Biochemist: The target is the archaeal 50S ribosomal protein L7Ae: MEVNMDLNADIPKEVVSKAYEAAAVASKTGKIKKGINEVTKAIERGVAKLVLVAKDVNPKEIVMHLPALCDEKDIILVPVPTKEELASNVGLNIPTSAVAIIQEGDSKQLIKEITAKLKK

The starting nanobody, numbered sequentially, is: QVQLQESGGGLVQAGGSLRLSCAASGRTSSIWAMGWFRQAPGKEREFVATVYLFFGTIVYADFVKGRFTLSRDNAKNMVYLQMNSLKPEDTAVYYCGARLFGLRVKDVEEYDYWGQGTQVTVSS

Structural biologist: All the structures and binding effects we discuss are computed rather than measured.

Biochemist: The first design is Ser29→Asn + Phe55→Ile + Arg104→Lys. Ser29 hydrogen-bonds to target Asp10, Phe55 rests against target Val53, Val63 and Pro67, and Arg104 forms a salt bridge with target Asp74. Suppose I claim this binds better. Do you agree?

Structural biologist: I disagree; predicted binding is far worse, with no reliable pose. Isoleucine may fill the ring's hydrophobic site poorly, but the substitutions can't be judged separately.

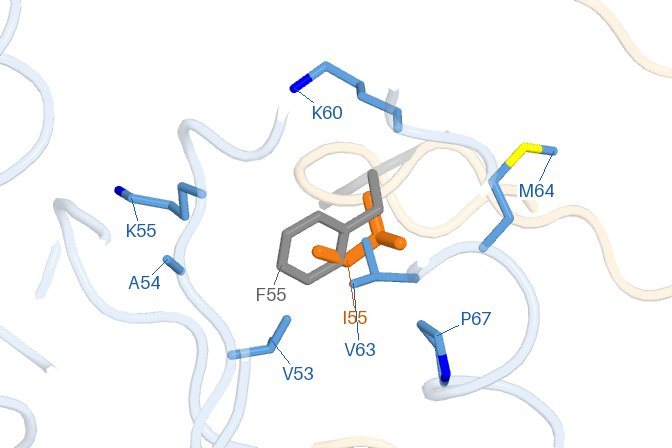
Phe55→Ile near target Val53, Val63 and Pro67, with the old side chain gray, the new one orange and target residues blue. These views use one predicted model apiece and draw its polar contacts as dashes; some don't hold up in repeat predictions, and the text doesn't count them.

Biochemist: What is the expected outcome of Met34→Val + Arg104→Gly + Glu110→Lys? Of these, only Arg104 makes steady contact, pairing with target Asp74 but lying near target Lys119.

Structural biologist: Probably greatly improved binding, so this becomes the working design. Gly104's backbone hydrogen-bonds to target Asp71, Lys110 grazes target Lys120, and Val34 makes no steady contact. Relieving repulsion and bringing the backbone close may outweigh the lost salt bridge, though no substitution is isolated.

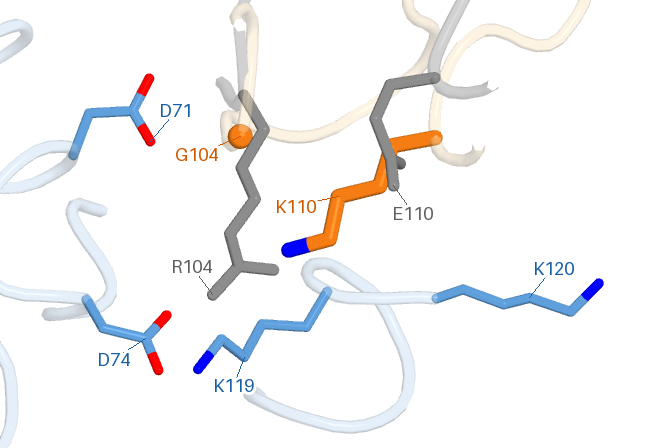
Arg104→Gly + Glu110→Lys near target Asp71, Asp74, Lys119 and Lys120.

Biochemist: Assume Phe54→Val is introduced in CDR2, where the ring lies against target Ala9, Lys55 and Pro79. Is binding predicted to drop?

Structural biologist: No, it's predicted to stay level, and the working design stands. Valine keeps only the Pro79 contact, but binder Leu53 picks up target Met5 and binder Phe55 reaches target Lys60, which may compensate.

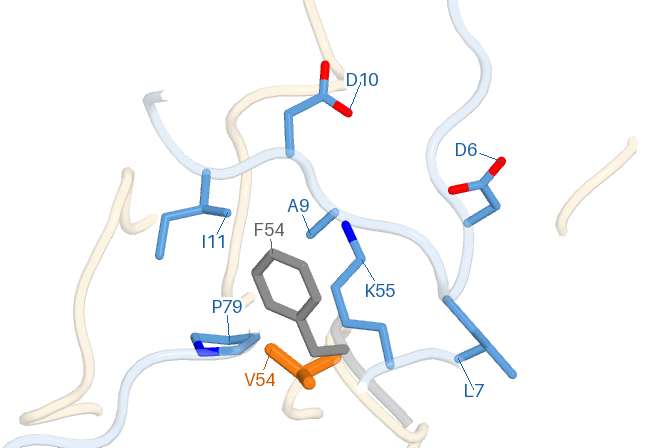
Phe54→Val beside target Ala9, Lys55 and Pro79.

Biochemist: How would Phe54→Asn + Val59→Ala + Gly102→Arg change the interaction? Besides Phe54's packing, Val59 brushes target Ala68 and Gly102 brushes target Leu118.

Structural biologist: It would weaken it greatly in the prediction, leaving no dependable pose. Polar asparagine may suit the patch around target Pro79 less than phenylalanine or valine does, or arginine may crowd CDR3.

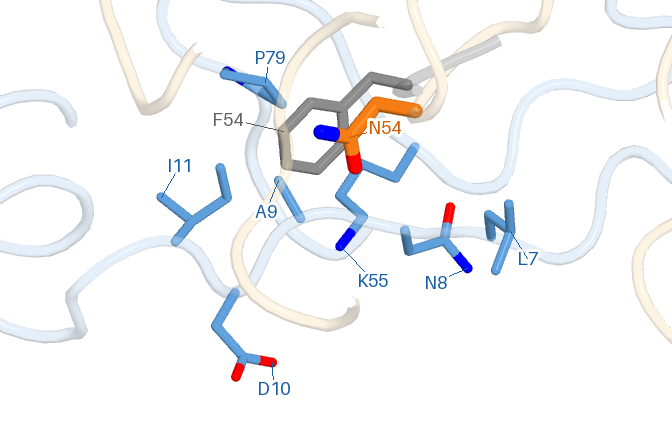
Phe54→Asn near target Ala9, Ile11 and Pro79.

Biochemist: Arg99, in CDR3, lightly touches target Leu118, Lys119 and Lys120. Does Arg99→Ser improve binding?

Structural biologist: No, it makes predicted binding worse. Serine has no steady contact, although binder Phe101 gains target Leu118 and binder Leu103 gains target Lys119. The contacts don't explain the loss; perhaps a long side chain here supports the loop.

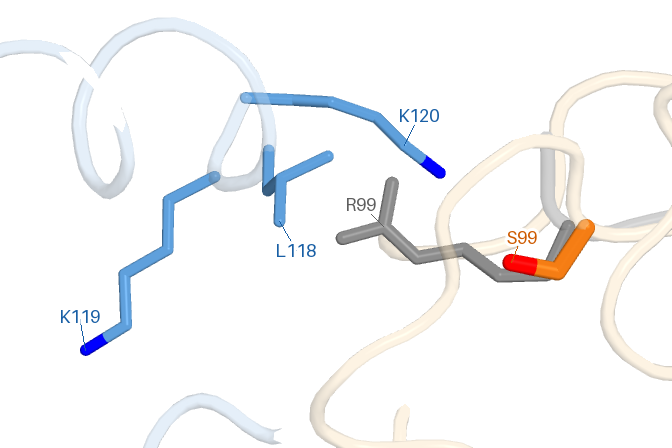
Arg99→Ser near target Leu118, Lys119 and Lys120.

Biochemist: Take Leu103→Ile + Gly104→Ala + Lys110→Arg. Leu103 skims the target around Asp71, Ile75 and Leu77, Gly104 bonds to target Asp71, and Lys110 grazes target Lys120. I propose this is a better binder. Agreed?

Structural biologist: No, it's modelled as far worse. The pose shifts, Ala104 lacks the hydrogen bond, and Ile103 and Arg110 have no steady contacts. Binder Trp32 also loses target Ile11 and Leu118. An added methyl or a branch near the backbone might hinder the loop's close approach.

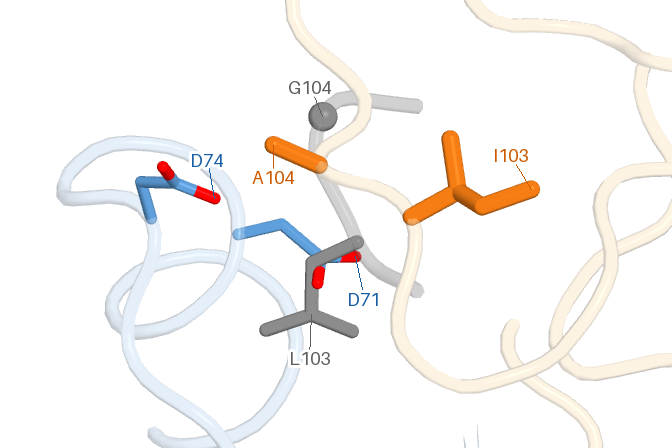
Leu103→Ile + Gly104→Ala near target Asp71 and Asp74, with the old binder laid onto the new pose.

Biochemist: Phe55 now packs against target Val53, Ala54, Lys55, Val63 and Met64. What should we expect from Phe55→Tyr?

Structural biologist: Probably diminished binding. Tyrosine hydrogen-bonds to the backbone of target Val53 and Ala54, but stops packing against Ala54, Lys55 and Met64, while binder Trp32 loses target Ile11. The new bonds may not repay the cost of stripping water from a hydroxyl and fitting it into a largely nonpolar site.

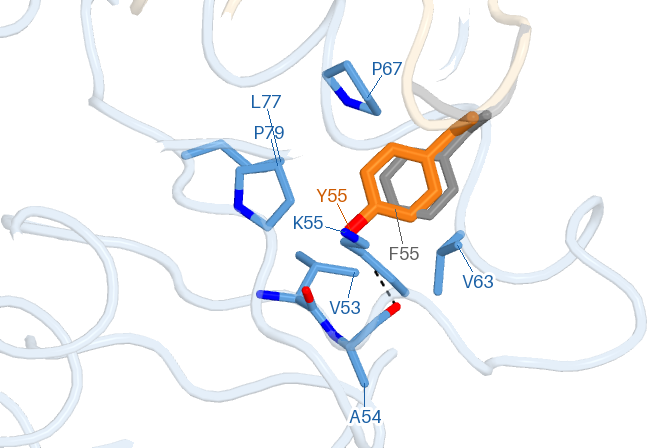
Phe55→Tyr among target Val53, Ala54, Val63 and Pro67.

Biochemist: Suppose we make Ile31→Gln + Tyr52→Phe + Phe101→Tyr. Ile31 brushes target Ala9, Tyr52 covers target Pro67 and Ala68 and hydrogen-bonds to Asp71, and Phe101 sits on target Pro12. Does predicted binding fall?

Structural biologist: No, it stays about level, so we keep the working design. In a shifted pose, Gln31 meets target Met5, Phe52 retains the packing without the bond, and Tyr101 adds target Ile11 and Leu118. Binder Trp32 loses its bond to target Asp10, so gains and losses may cancel.

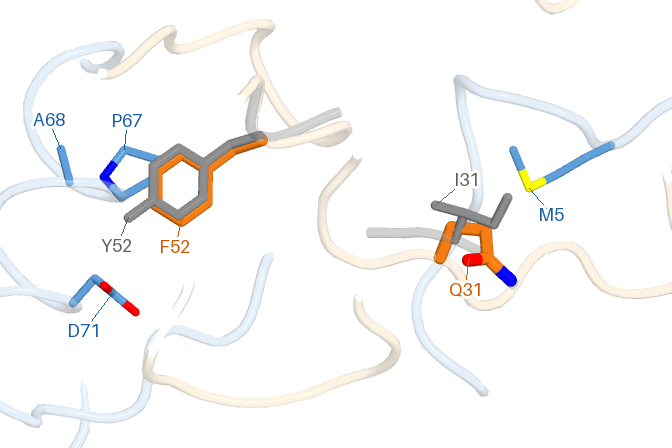
Tyr52→Phe + Ile31→Gln near target Met5, Pro67, Ala68 and Asp71.

Biochemist: How would Tyr52→Ala alone affect things, given that tyrosine's contacts with target Pro67, Ala68 and Asp71?

Structural biologist: It would weaken predicted binding sharply, and no credible pose emerges. Since a design with phenylalanine holds up, the ring's broad contact with the target helix probably matters more than the hydroxyl.

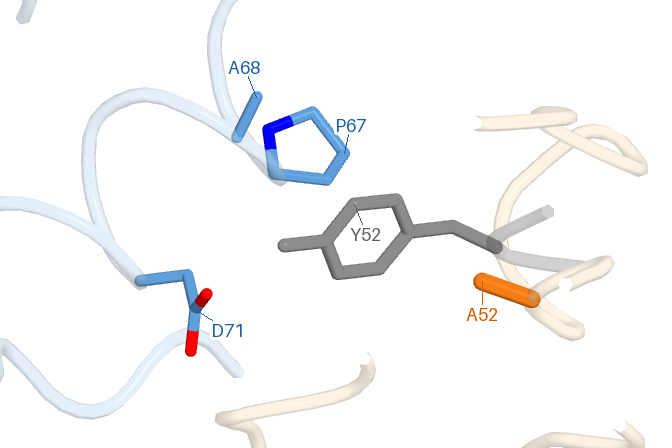
Tyr52→Ala beside target Pro67, Ala68 and Asp71.

Biochemist: Does Phe54→Arg + Phe101→Tyr + Leu103→Gln help? Phe54 contacts target Ala9, Lys55 and Pro79, Phe101 contacts target Pro12, and Leu103 skims the stretch around target Ile75.

Structural biologist: No, computed binding is far worse. The new residues hydrogen-bond to the target backbone at Ala9, Leu77 and Ile75 respectively, but Arg54 puts positive charge near target Lys55. Binder Ser29 and Trp32 also lose their bonds to target Asp10. Repulsion and those losses may outweigh the gains.

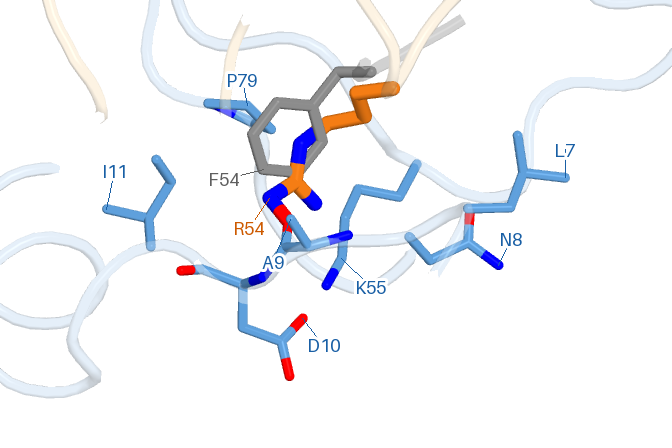
Phe54→Arg near target Ala9, Lys55 and Pro79.

Biochemist: Consider Tyr52→Gln + Gly56→Pro + Thr57→Asp. Tyr52 lies on the target helix at Pro67, Gly56 grazes target Asp6 and Met64, and Thr57 bonds to that methionine's backbone. If I call this a better binder, do you agree?

Structural biologist: I disagree; it's predicted to bind far worse and finds no convincing pose. Losing the ring could suffice, as with alanine, and proline may also distort CDR2.

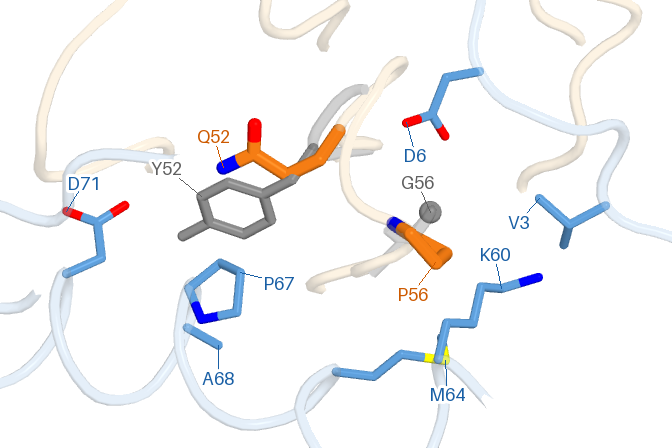
Tyr52→Gln + Gly56→Pro near target Asp6, Met64 and Pro67, with the variant laid onto the earlier design's pose.

Biochemist: What is expected of Arg99→Met? The arginine still just brushes target Leu118, Lys119 and Lys120.

Structural biologist: Probably improved binding, and this becomes the working design. Methionine makes no steady contact, but the pose shifts and binder Phe101 settles against target Ile11, Leu77 and Val78, while the bonds to target Asp10 go. Serine also removes the charge yet fares worse, so I infer that a long, nonpolar side chain helps position CDR3.

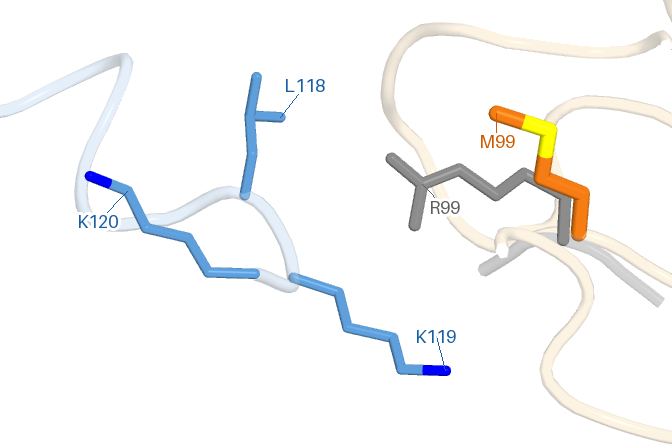
Arg99→Met near target Leu118, Lys119 and Lys120.

Biochemist: Assume Phe101→Val + Gly104→Tyr + Tyr111→Glu. Phe101 packs on target Ile11, Leu77, Val78 and Leu118, Gly104 bonds to target Asp71, and Tyr111 has no steady contact. Is a drop predicted?

Structural biologist: Yes, a large one, with no trustworthy pose. Valine may be too short for that hydrophobic patch and tyrosine too bulky beside target Asp71, though the glutamate could contribute too.

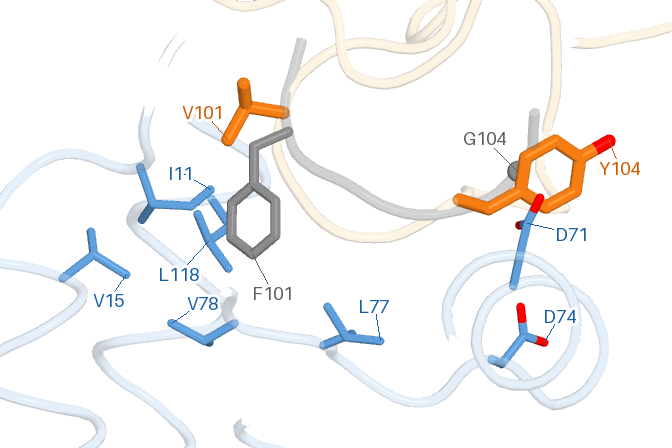
Phe101→Val + Gly104→Tyr near target Ile11, Asp71, Leu77 and Leu118.

Biochemist: How would Tyr52→Arg + Leu53→Pro + Thr57→Tyr alter the interaction? Tyr52 contacts target Pro67, Ala68 and Asp71, Leu53 touches target Leu7, and Thr57 bonds to target Met64.

Structural biologist: The model says it would weaken it severely, and gives no reliable placement. Arginine could in principle pair with target Asp71, but probably can't replace the ring's packing. The proline and the bulky tyrosine may also disrupt the loop.

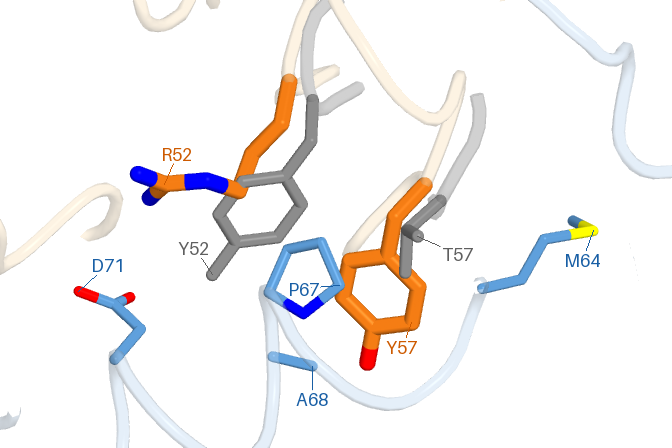
Tyr52→Arg + Thr57→Tyr near target Met64, Pro67, Ala68 and Asp71.

Biochemist: Does Ile31→Thr + Ala33→Val + Tyr52→Phe improve binding? Neither CDR1 residue makes steady contact, while Tyr52 packs on target Pro67 and Ala68 and bonds to Asp71.

Structural biologist: Yes, predicted binding improves, making this the working design. Phe52 keeps the packing without the bond, and binder Val105 now packs on target Asp71. Thr31 and Val33 have no steady contacts but might adjust the loops. Phe52 also appears in a design that only stays level, so it can't take sole credit.

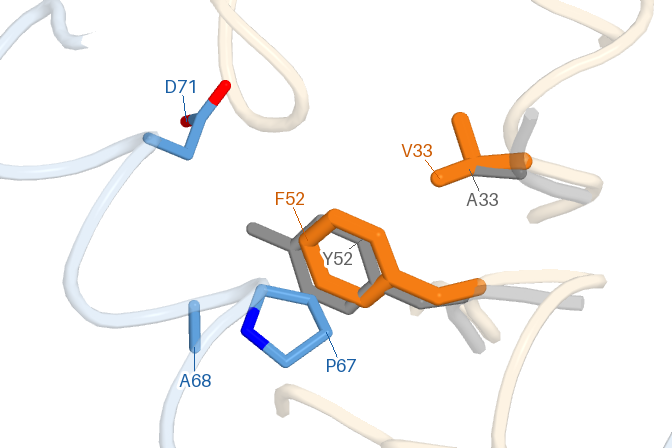
Tyr52→Phe + Ala33→Val near target Pro67, Ala68 and Asp71.

Biochemist: Which design comes out best overall?

Structural biologist: That one, which is predicted to bind far better than the start. It carries Ile31→Thr + Ala33→Val + Met34→Val + Tyr52→Phe + Arg99→Met + Arg104→Gly + Glu110→Lys: QVQLQESGGGLVQAGGSLRLSCAASGRTSSTWVVGWFRQAPGKEREFVATVFLFFGTIVYADFVKGRFTLSRDNAKNMVYLQMNSLKPEDTAVYYCGAMLFGLGVKDVEKYDYWGQGTQVTVSS

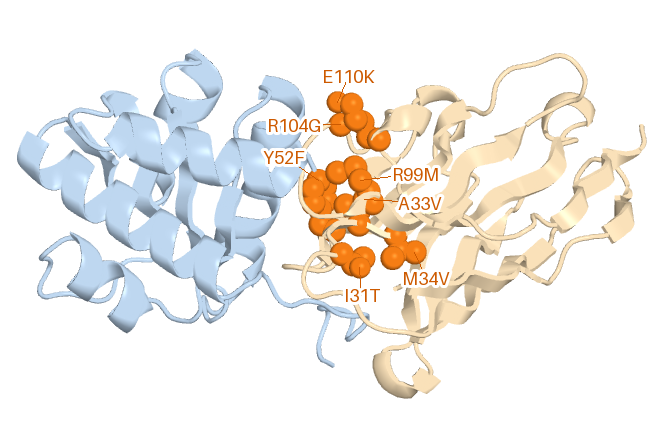
The final complex, with the target pale blue, the binder pale orange and side chains that differ from the start as orange spheres.

Biochemist: So what does this target want from a binder?

Structural biologist: The predictions favor aromatic rings on its nonpolar patches. Binder position 52 wants phenylalanine or tyrosine over target Pro67 and Ala68, and position 55 prefers phenylalanine against target Val53 and Val63. Binder Trp32 and Phe101 cover the surface around target Ile11 and Leu77. Position 54, on target Pro79, accepts phenylalanine or valine.

They also favor methionine at binder position 99 and glycine at 104, whose backbone joins Val105's in bonding to target Asp71. Binder Thr57 keeps its bond to target Met64.

They argue against removing the ring at 52, adding a hydroxyl at 55 or putting serine at 99. More tentatively, since the evidence comes from combined substitutions, they disfavor polar or positive residues at 54, side chains at 104 and prolines in CDR2. Extra hydrogen bonds alone don't ensure better predicted binding here.